# Interface variants of a minibinder against VraR

The target is the response regulator protein VraR.

Target sequence: MIRILLADDHAIVRAGLRALLDSGAARADYDIEVVGEVATADEAVAFCATTPVDLVLMDLRFGPGKSGADATAAVRALPNPPNVLVVTNYDTDADILGAIEAGAVGYILKDTPPSELLAAVQSAAAGESVLSPSVASKLMTRVRKPDTTLSPREIEVLRLVADGLSNRDIGRQLFLSETTVKSHLVHIYAKLGVKSRTSAVARAREHGAI

Starting binder sequence: SITFKELLRQVVNLVKLQKKVSRMDHGDEEYPRLKAEAERRSSEIYATFKAFGEESIRKGNAGVRKDKNN

A model of the two together, with the target as the first chain:
């Protein structure tokens, strides 16, 4: 018997998940029981602290307050904690990596076909990691691509470029040689995927870096 | 043999290393070593990740069965 908690702040999502998990196929093939539903991160932690749960189906975003990643970390810190499978619409790199770091065993998108979702529930209840194919693909891409985050020094240089300073003037202001400023600009251009000072400023503003 | 759970932990740690390298001064004495380390781990983790995907396709969606059929 796999005892499941549904943790999502949308009642219609919980109703759909319950209908799937209560289906004759799910009960016959997987021996699943929904033992509770909660709408907030704090409720999920409280429920798991007082009620036996084998698996939590955890949404990442509960509106204001603590996130599903916060709830996952807190649930996983309990004695004899349940496994946590994230089931969500969110698929940014930060969301996925944050959930894994918080201790989720898996990450499944809500648009996953019912048969695949049921299989993922069984795997996650057994403590096996599972990802939606598109989530796995995103992580594989992220692993191969260099981080394009500008360093603090690169942001300083680029802000002064945006203010119209020459490389020499930037060097004087930051106590750097003109050669060092040029080196920073080469790295900035590579990280932003641009070839000019004007494009670098425009791209950085689009990304909120300056 | 590494589990998929352990692989995902390694992905998180690699991303942290990549962010560290991205923020380093180009002239830092450690930059060439840490950059090379990040690139090496990226290649190894990518290959392992891809192998798990191929294994999962051969075995179906779950990759592990609770009870074996005859």
């Amino acid at each position: 018997m796999i005892r499941i908690l549904l943790a999502d702040d949308h009642a219609i999502v919980r109703a759909g998940l319950r209908a799937l998990l209560d289906s004759g196929a799910a009960r016959a093939d997987y021996d699943i029981e929904v033992v509770g539903e909660v709408a907030t991160a704090d409720e999920a932690v409280a429920f798991c602290a007082t009620t036996p749960v084998d698996l939590v189906l955890m949404d990442l975003r509960f509106g204001p307050g603590k996130s599903g990643a916060d709830a996952t970390a807190a649930v996983r810190a309990l004695p004899n904690p349940p496994n946590v499978l994230v089931v969500t619409n969110y698929d940014t790199d930060a969301d996925i990596l944050g959930a894994i770091e918080a201790g989720a065993v898996g990450y499944i998108l809500k648009d996953t076909p019912p048969s695949e979702l049921l299989a993922a529930v069984q795997s996650a209840a057994a403590g096996e990691s599972v990802l939606s194919p598109s989530v796995a693909s995103k992580l594989m891409t992220r692993v191969r691509k260099p981080d394009t985050t500008l360093s603090p020094r690169e942001i300083e240089v680029l802000r002064l470029v945006a203010d119209g300073l020459s490389n020499r003037d930037i060097g004087r202001q930051l106590f750097l040689s003109e050669t060092t400023v040029k080196s920073h600009l080469v790295h900035i251009y590579a990280k932003l995927g641009v070839k000019s000072r004007t494009s670098a400023v425009a791209r950085a503003r689009e990304h909120g870096a300056i | 043999s590494i589990t998929f759970k352990e692989l995902l932990r390694q992905v998180v740690n690699l991303v942290k290393l990549q962010k560290k390298v991205s923020r380093m001064d180009h002239g830092d004495e450690e930059y060439p070593r840490l950059k090379a380390e990040a690139e090496r781990r990226s290649s190894e983790i990518y290959a392992t990740f891809k192998a798990f995907g191929e294994e999962s396709i051969r075995k179906g969606n779950a990759g592990v069965r609770k009870d074996k059929n005859n």

All structures and binding effects described here are computed predictions, with no experimental measurement behind them.

## 1. V15F

With V15F, the binder is predicted to bind more weakly than the starting design, which remains the reference, meaning the best design so far. Val15, in the binder's first helix, rests against target Leu97 and Arg142. The phenylalanine variant cannot be placed reliably on the target, so its contacts are unknown. A plausible inference is that the ring needs more room than this site offers.

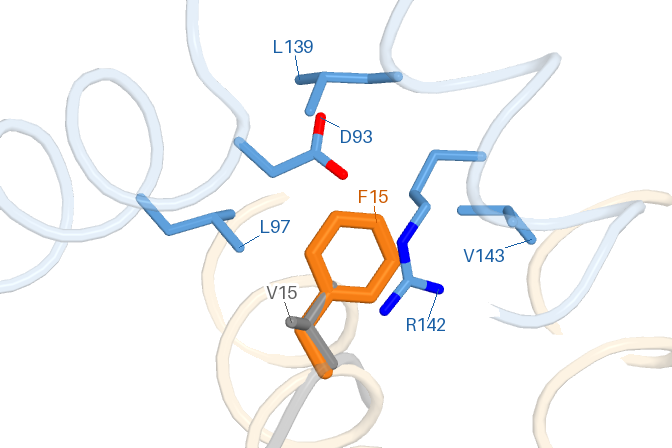
The V15F swap near target Leu97, Leu139 and Arg142, with the old side chain in gray, the new one in orange and target residues in blue. The close-ups each come from a single predicted structure, whose polar contacts are dashed; the description keeps to bonds found in a majority of the models.

## 2. Q18H

Predicted affinity decreases with Q18H, and the swap is dropped. In the first helix, binder Gln18 hydrogen-bonds to target Arg142 and to the backbone of target Val143. The histidine variant yields no dependable model of the complex. Its shorter, stiffer side chain may be unable to reach both partners as the glutamine amide does.

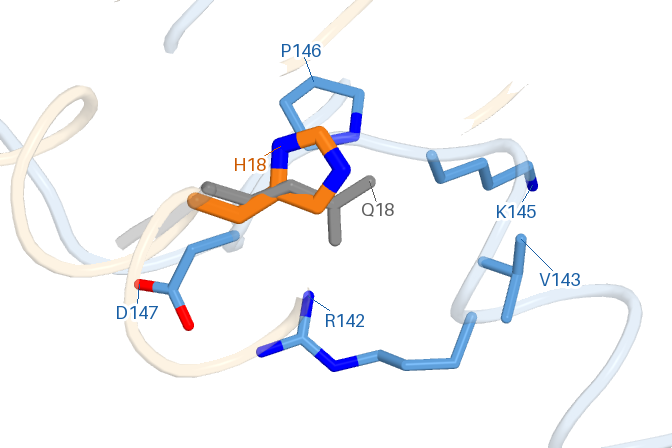
The Q18H swap beside target Arg142, Val143 and Asp147.

## 3. S22R

S22R scores below the reference and is not kept. Binder Ser22, late in the first helix, lies against target Asp147 and hydrogen-bonds to the backbone of target Thr149, while its own backbone bonds to target Lys191. How the arginine variant sits is uncertain, but so close an approach to a target loop probably leaves little space for a long side chain.

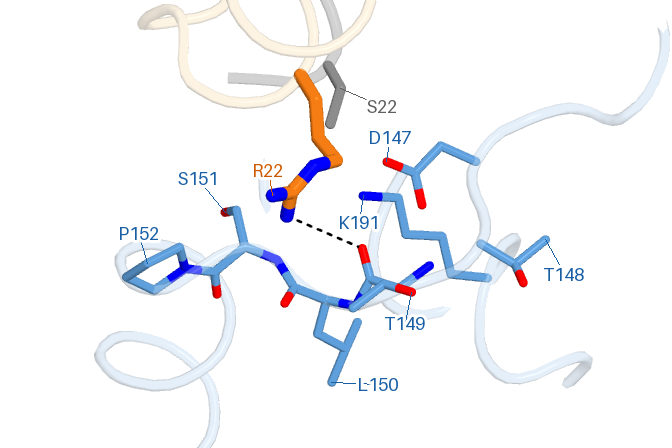
The S22R swap with target Asp147, Thr149 and Lys191.

## 4. S42V

The S42V variant is predicted to bind more weakly, so serine stays. From the binder's second helix, Ser42 makes a hydrogen bond to the backbone of target Val143. Valine has no hydroxyl to supply that bond and adds branched bulk. Either could account for the result, although the variant's placement is too uncertain to tell.

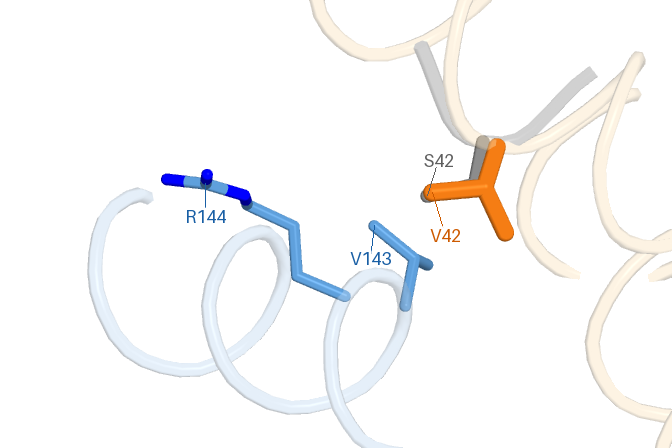
The S42V swap next to target Val143 and Arg144.

## 5. V64R

V64R leaves predicted affinity about the same, and the reference stands. Position 64 is in a loop near the binder's C-terminus, where neither valine nor arginine keeps a consistent contact with the target in this design. That may be why exchanging a small hydrophobic group for a charged one matters little.

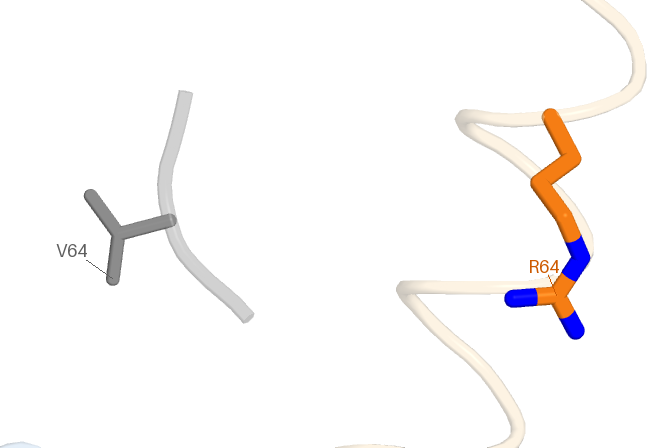
The V64R swap, with the old binder laid onto the new pose and no target residue near enough to draw.

## 6. H26S

H26S scores level with the reference and is not carried forward. His26, in the loop between the binder's helices, leans on target His187 and hydrogen-bonds to it, whereas serine makes no lasting contact. Since losing both interactions has no clear cost, this histidine pair appears to contribute little.

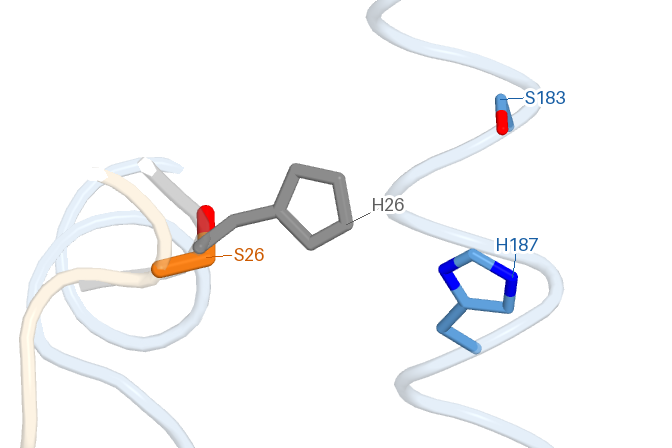
The H26S swap near target Ser183 and His187.

## 7. F49Y

Predicted binding is essentially unchanged by F49Y, and phenylalanine is retained. Phe49, in the binder's second helix, covers a hydrophobic patch formed by target Ala136, Leu139 and Met140. Tyrosine keeps Ala136 and Met140 but leaves Leu139. The binder also shifts, and its Lys50 loses touch with target Met140. The interface seems to accommodate the added hydroxyl by rearranging, without net benefit.

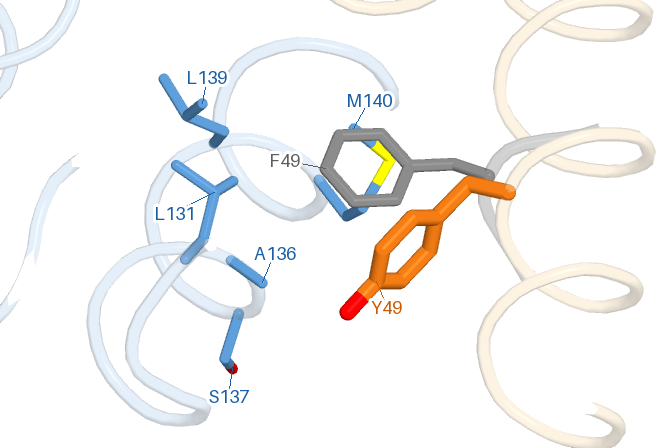
The F49Y swap among target Ala136, Leu139 and Met140.

## 8. R65Y

R65Y is predicted to bind more tightly, and this variant becomes the reference. Arg65, in the binder's C-terminal strand, has no stable partner on the target. Tyr65 lies against target Pro133 and Ala136, and its backbone hydrogen-bonds to the backbone of Leu131 in a target strand. An aromatic ring suits the nonpolar surfaces of proline and alanine, and this packing probably helps hold the two strands together.

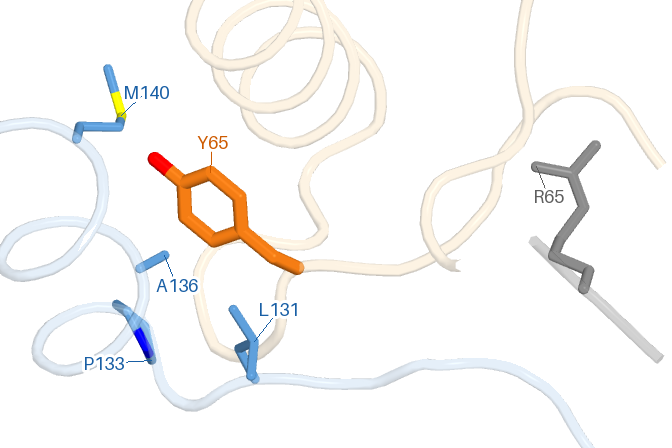
The R65Y swap with target Leu131, Pro133 and Ala136, the old binder laid onto the new pose.

## 9. D67F

Predicted affinity increases greatly with D67F, which joins R65Y in the reference. In the same binder strand, Asp67 only grazes target Ser129. Phe67 packs against that serine and forms a main-chain hydrogen bond with it, extending the strand pairing.

Nearby contacts change as well. Target Leu131 gains packing from binder Phe49 and Tyr65 while losing it from binder Leu8. Binder Lys68 reaches target Glu128, and binder Lys66 leaves target Val130. Phenylalanine favors strand geometry much more than aspartate does, so the gain may reflect a better-seated strand as well as the ring's own contact.

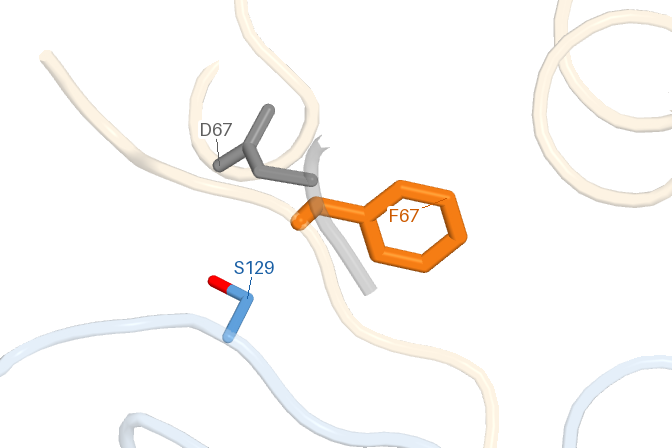
The D67F swap beside target Ser129.

## 10. R23L

R23L makes no appreciable difference to predicted affinity and is set aside. Arg23, toward the end of the binder's first helix, skims target Thr149 and Ser151. Leucine also comes near target Leu150 and Pro152, but all of these contacts are marginal. It presumably buries too little surface to profit from being hydrophobic.

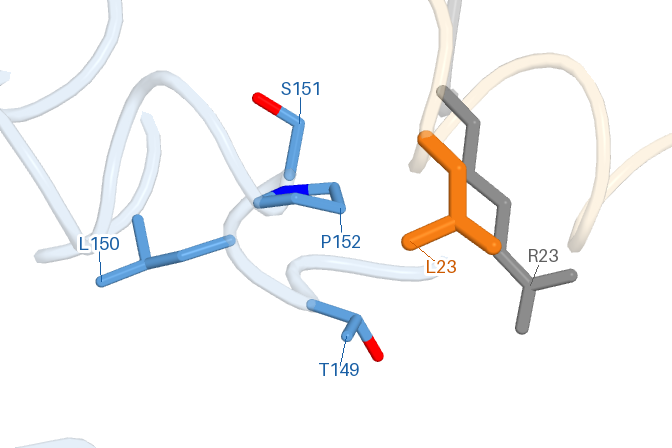
The R23L swap alongside target Thr149, Leu150, Ser151 and Pro152.

## 11. G53V

The G53V variant scores above the reference and replaces it, carrying R65Y+D67F along. Gly53, in the binder's second helix, has no persistent target contact, and valine only brushes target Met140. Elsewhere, binder Lys66 regains target Val130, and binder Phe67 takes over from Tyr65 in packing against target Leu131. Binder Lys5 also comes close to target Arg76, a normally unfavorable pairing of like charges.

These contacts do not clearly explain the gain. One possibility is that replacing a flexible glycine steadies the helix and the nearby strand.

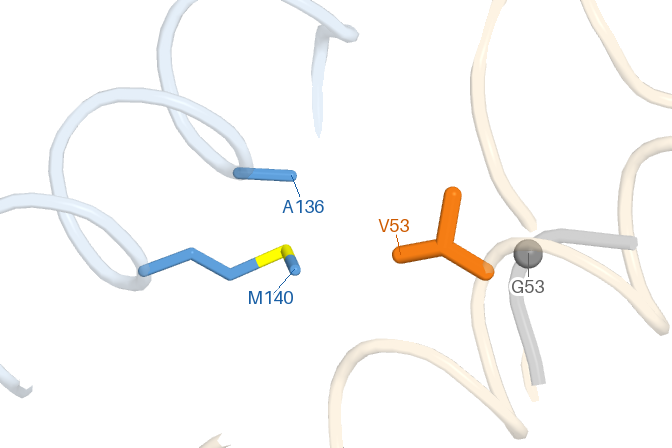
The G53V swap near target Ala136 and Met140.

## 12. H26F

With H26F, the binder is predicted to bind about as tightly as the reference, which keeps histidine. Phenylalanine in this binder loop gives up the hydrogen bond to target His187, stays packed against it and adds contact with target Ser183. Together with the serine result in step 6, this suggests that position 26 tolerates quite different side chains.

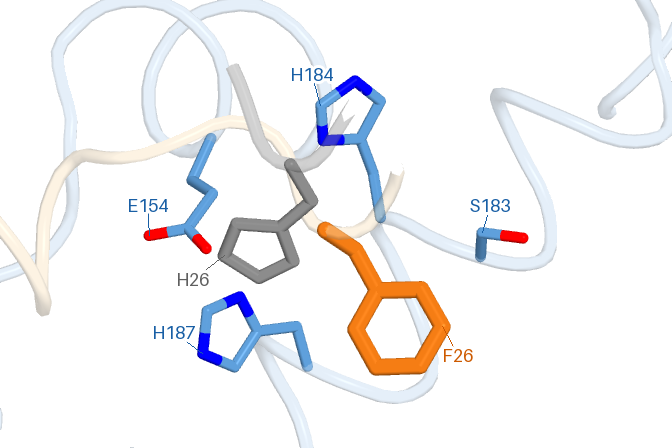
The H26F swap with target Ser183, His184 and His187.

## 13. K50R

K50R scores on a par with the reference and is not adopted. At this site in the binder's second helix, lysine and arginine both lie against target Met140. Each offers an aliphatic stem ending in a positive charge, which likely makes them interchangeable here.

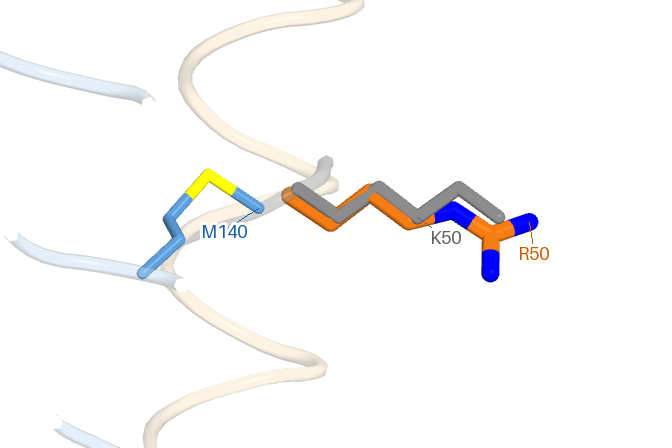
The K50R swap next to target Met140.

## 14. S22G

Predicted affinity holds steady with S22G, and the reference is unchanged. Binder Ser22 now touches target Asp147, hydrogen-bonds to the backbones of target Asp147 and Thr149, and bonds to target Lys191 through both side chain and backbone. Glycine preserves only the backbone bond to Lys191. Because glycine is tolerated and arginine scores lower in step 3, small size appears to matter more here than the hydroxyl's bonds.

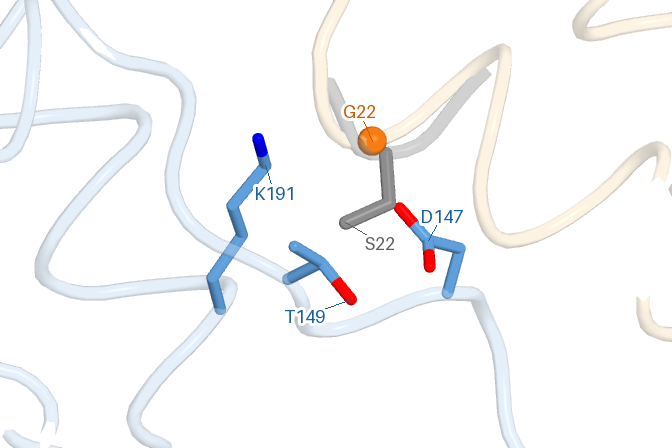
The S22G swap among target Asp147, Thr149 and Lys191.

## 15. Y65V

Y65V is predicted to bind more weakly, so tyrosine remains in the binder's strand. Valine keeps the main-chain bond with target Leu131 and the contact with target Pro133, but it no longer reaches target Ala136. New packing between binder Val64 and target Val130 does not make up the difference. The comparison suggests that strand pairing is only part of tyrosine's contribution and that the reach of its ring also counts.

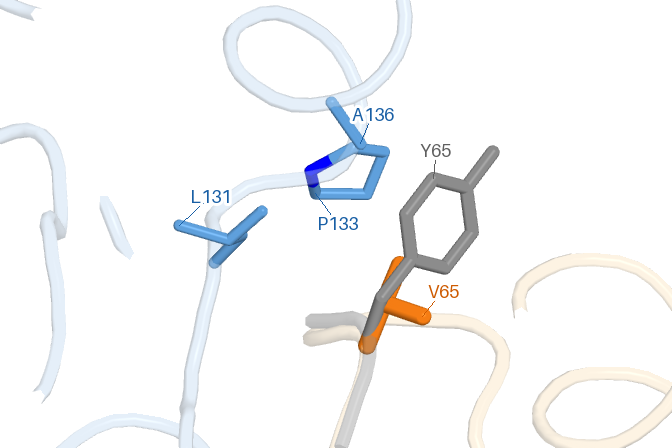
The Y65V swap beside target Leu131, Pro133 and Ala136.

## 16. K16H

The K16H variant scores about the same as the reference and is not kept. Lys16, in the binder's first helix, forms a salt bridge with target Glu101, and histidine replaces this with a hydrogen bond to the same residue. Either a neutral polar contact is enough, or the charge pair adds little to begin with.

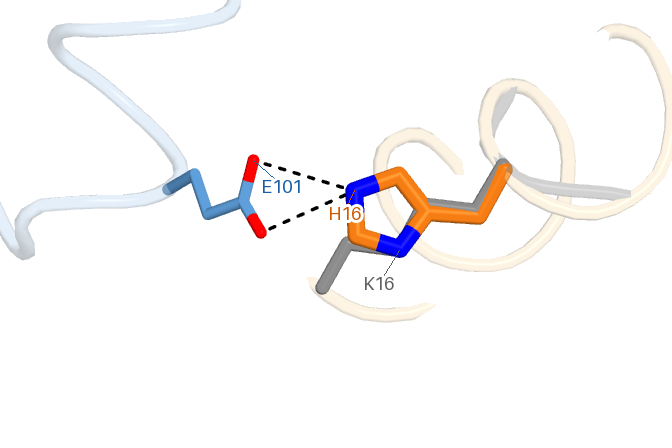
The K16H swap near target Glu101, with the old binder laid onto the new pose.

## 17. V64L

No clear change in predicted affinity follows V64L, so valine stays. In the current reference, binder Val64 loosely borders the target's strands and nearby residues. The longer leucine settles against target Ile108, Thr112, Glu116, Val130 and Ser132. Meanwhile, binder Phe49 loses target Leu131 and binder Lys66 loses target Ala119, so closer packing by the loop may be offset elsewhere. As with arginine in step 5, no preference emerges at this position.

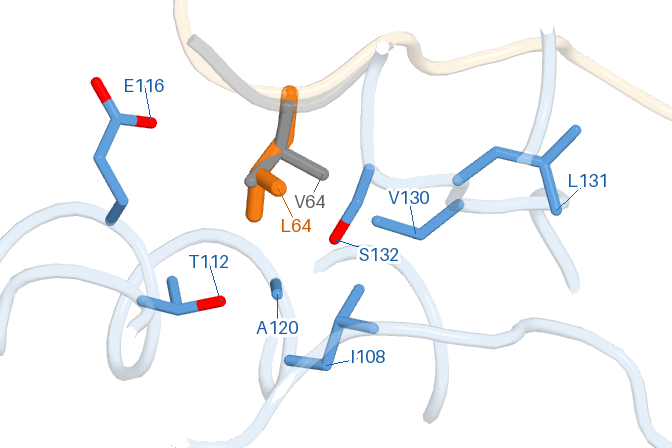
The V64L swap with target Ile108, Thr112, Glu116, Val130 and Ser132.

## 18. V12M

V12M is predicted to bind about as well as the reference and is not carried forward. Val12, in the binder's first helix, contacts target Ile100 and Glu101, and methionine extends this to target Leu97. Binder Lys5 is no longer close to the like-charged target Arg76, but the salt bridge from binder Lys16 to target Glu101 is lost. These changes may cancel, or each may simply be small.

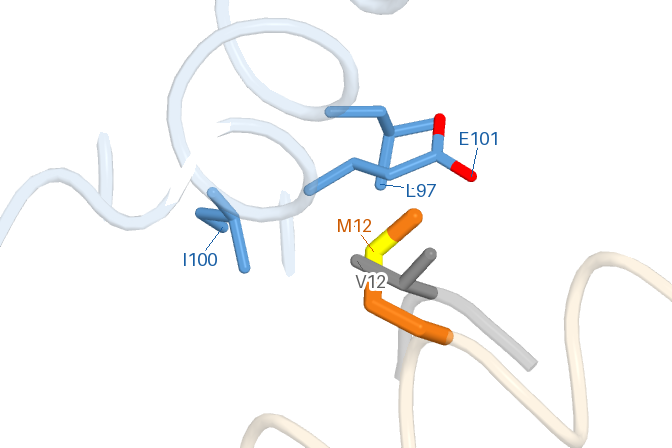
The V12M swap near target Leu97, Ile100 and Glu101.

## The best design

The best design of the series carries G53V+R65Y+D67F. It scores far above the starting design, and its interface is modelled with confidence.

Final binder sequence: SITFKELLRQVVNLVKLQKKVSRMDHGDEEYPRLKAEAERRSSEIYATFKAFVEESIRKGNAGVYKFKNN

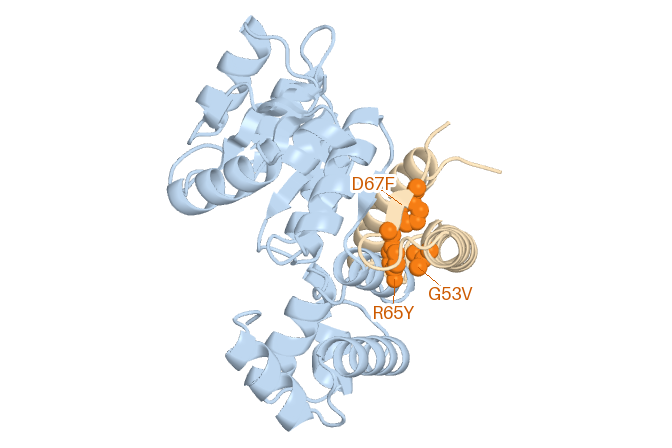
The whole final complex, with the target in pale blue, the binder in pale orange and the side chains of G53V+R65Y+D67F as orange spheres.

## What VraR wants from a binder

The predictions favor a binder that lays two helices against the target's helical surface and pairs a strand with target Ser129 and Leu131. Aromatic residues suit that strand. Binder Phe67 gives the largest predicted gain, and Tyr65, which covers target Pro133 and Ala136, scores above both arginine and valine. Valine is also preferred to glycine at binder position 53, although it makes little direct contact.

On the binder's helices, the predictions favor a compact hydrophobic residue at 15, glutamine at 18, a small residue at 22 and serine at 42. Gln18 and Ser42 both bond to the backbone of target Val143, a residue also contacted by binder Val11, Leu14 and Ile45, which are not varied here. Binder position 49 accepts either phenylalanine or tyrosine against target Ala136 and Met140.

The swaps to avoid in the binder are those that add bulk at 15 or 22, disturb the hydrogen bonding at 18 or 42, or remove the ring at 65. Those tried at 12, 16, 23, 26, 50 and 64 leave predicted affinity about the same, even when they add contacts, so an extra modelled contact is not by itself a reason to keep a swap.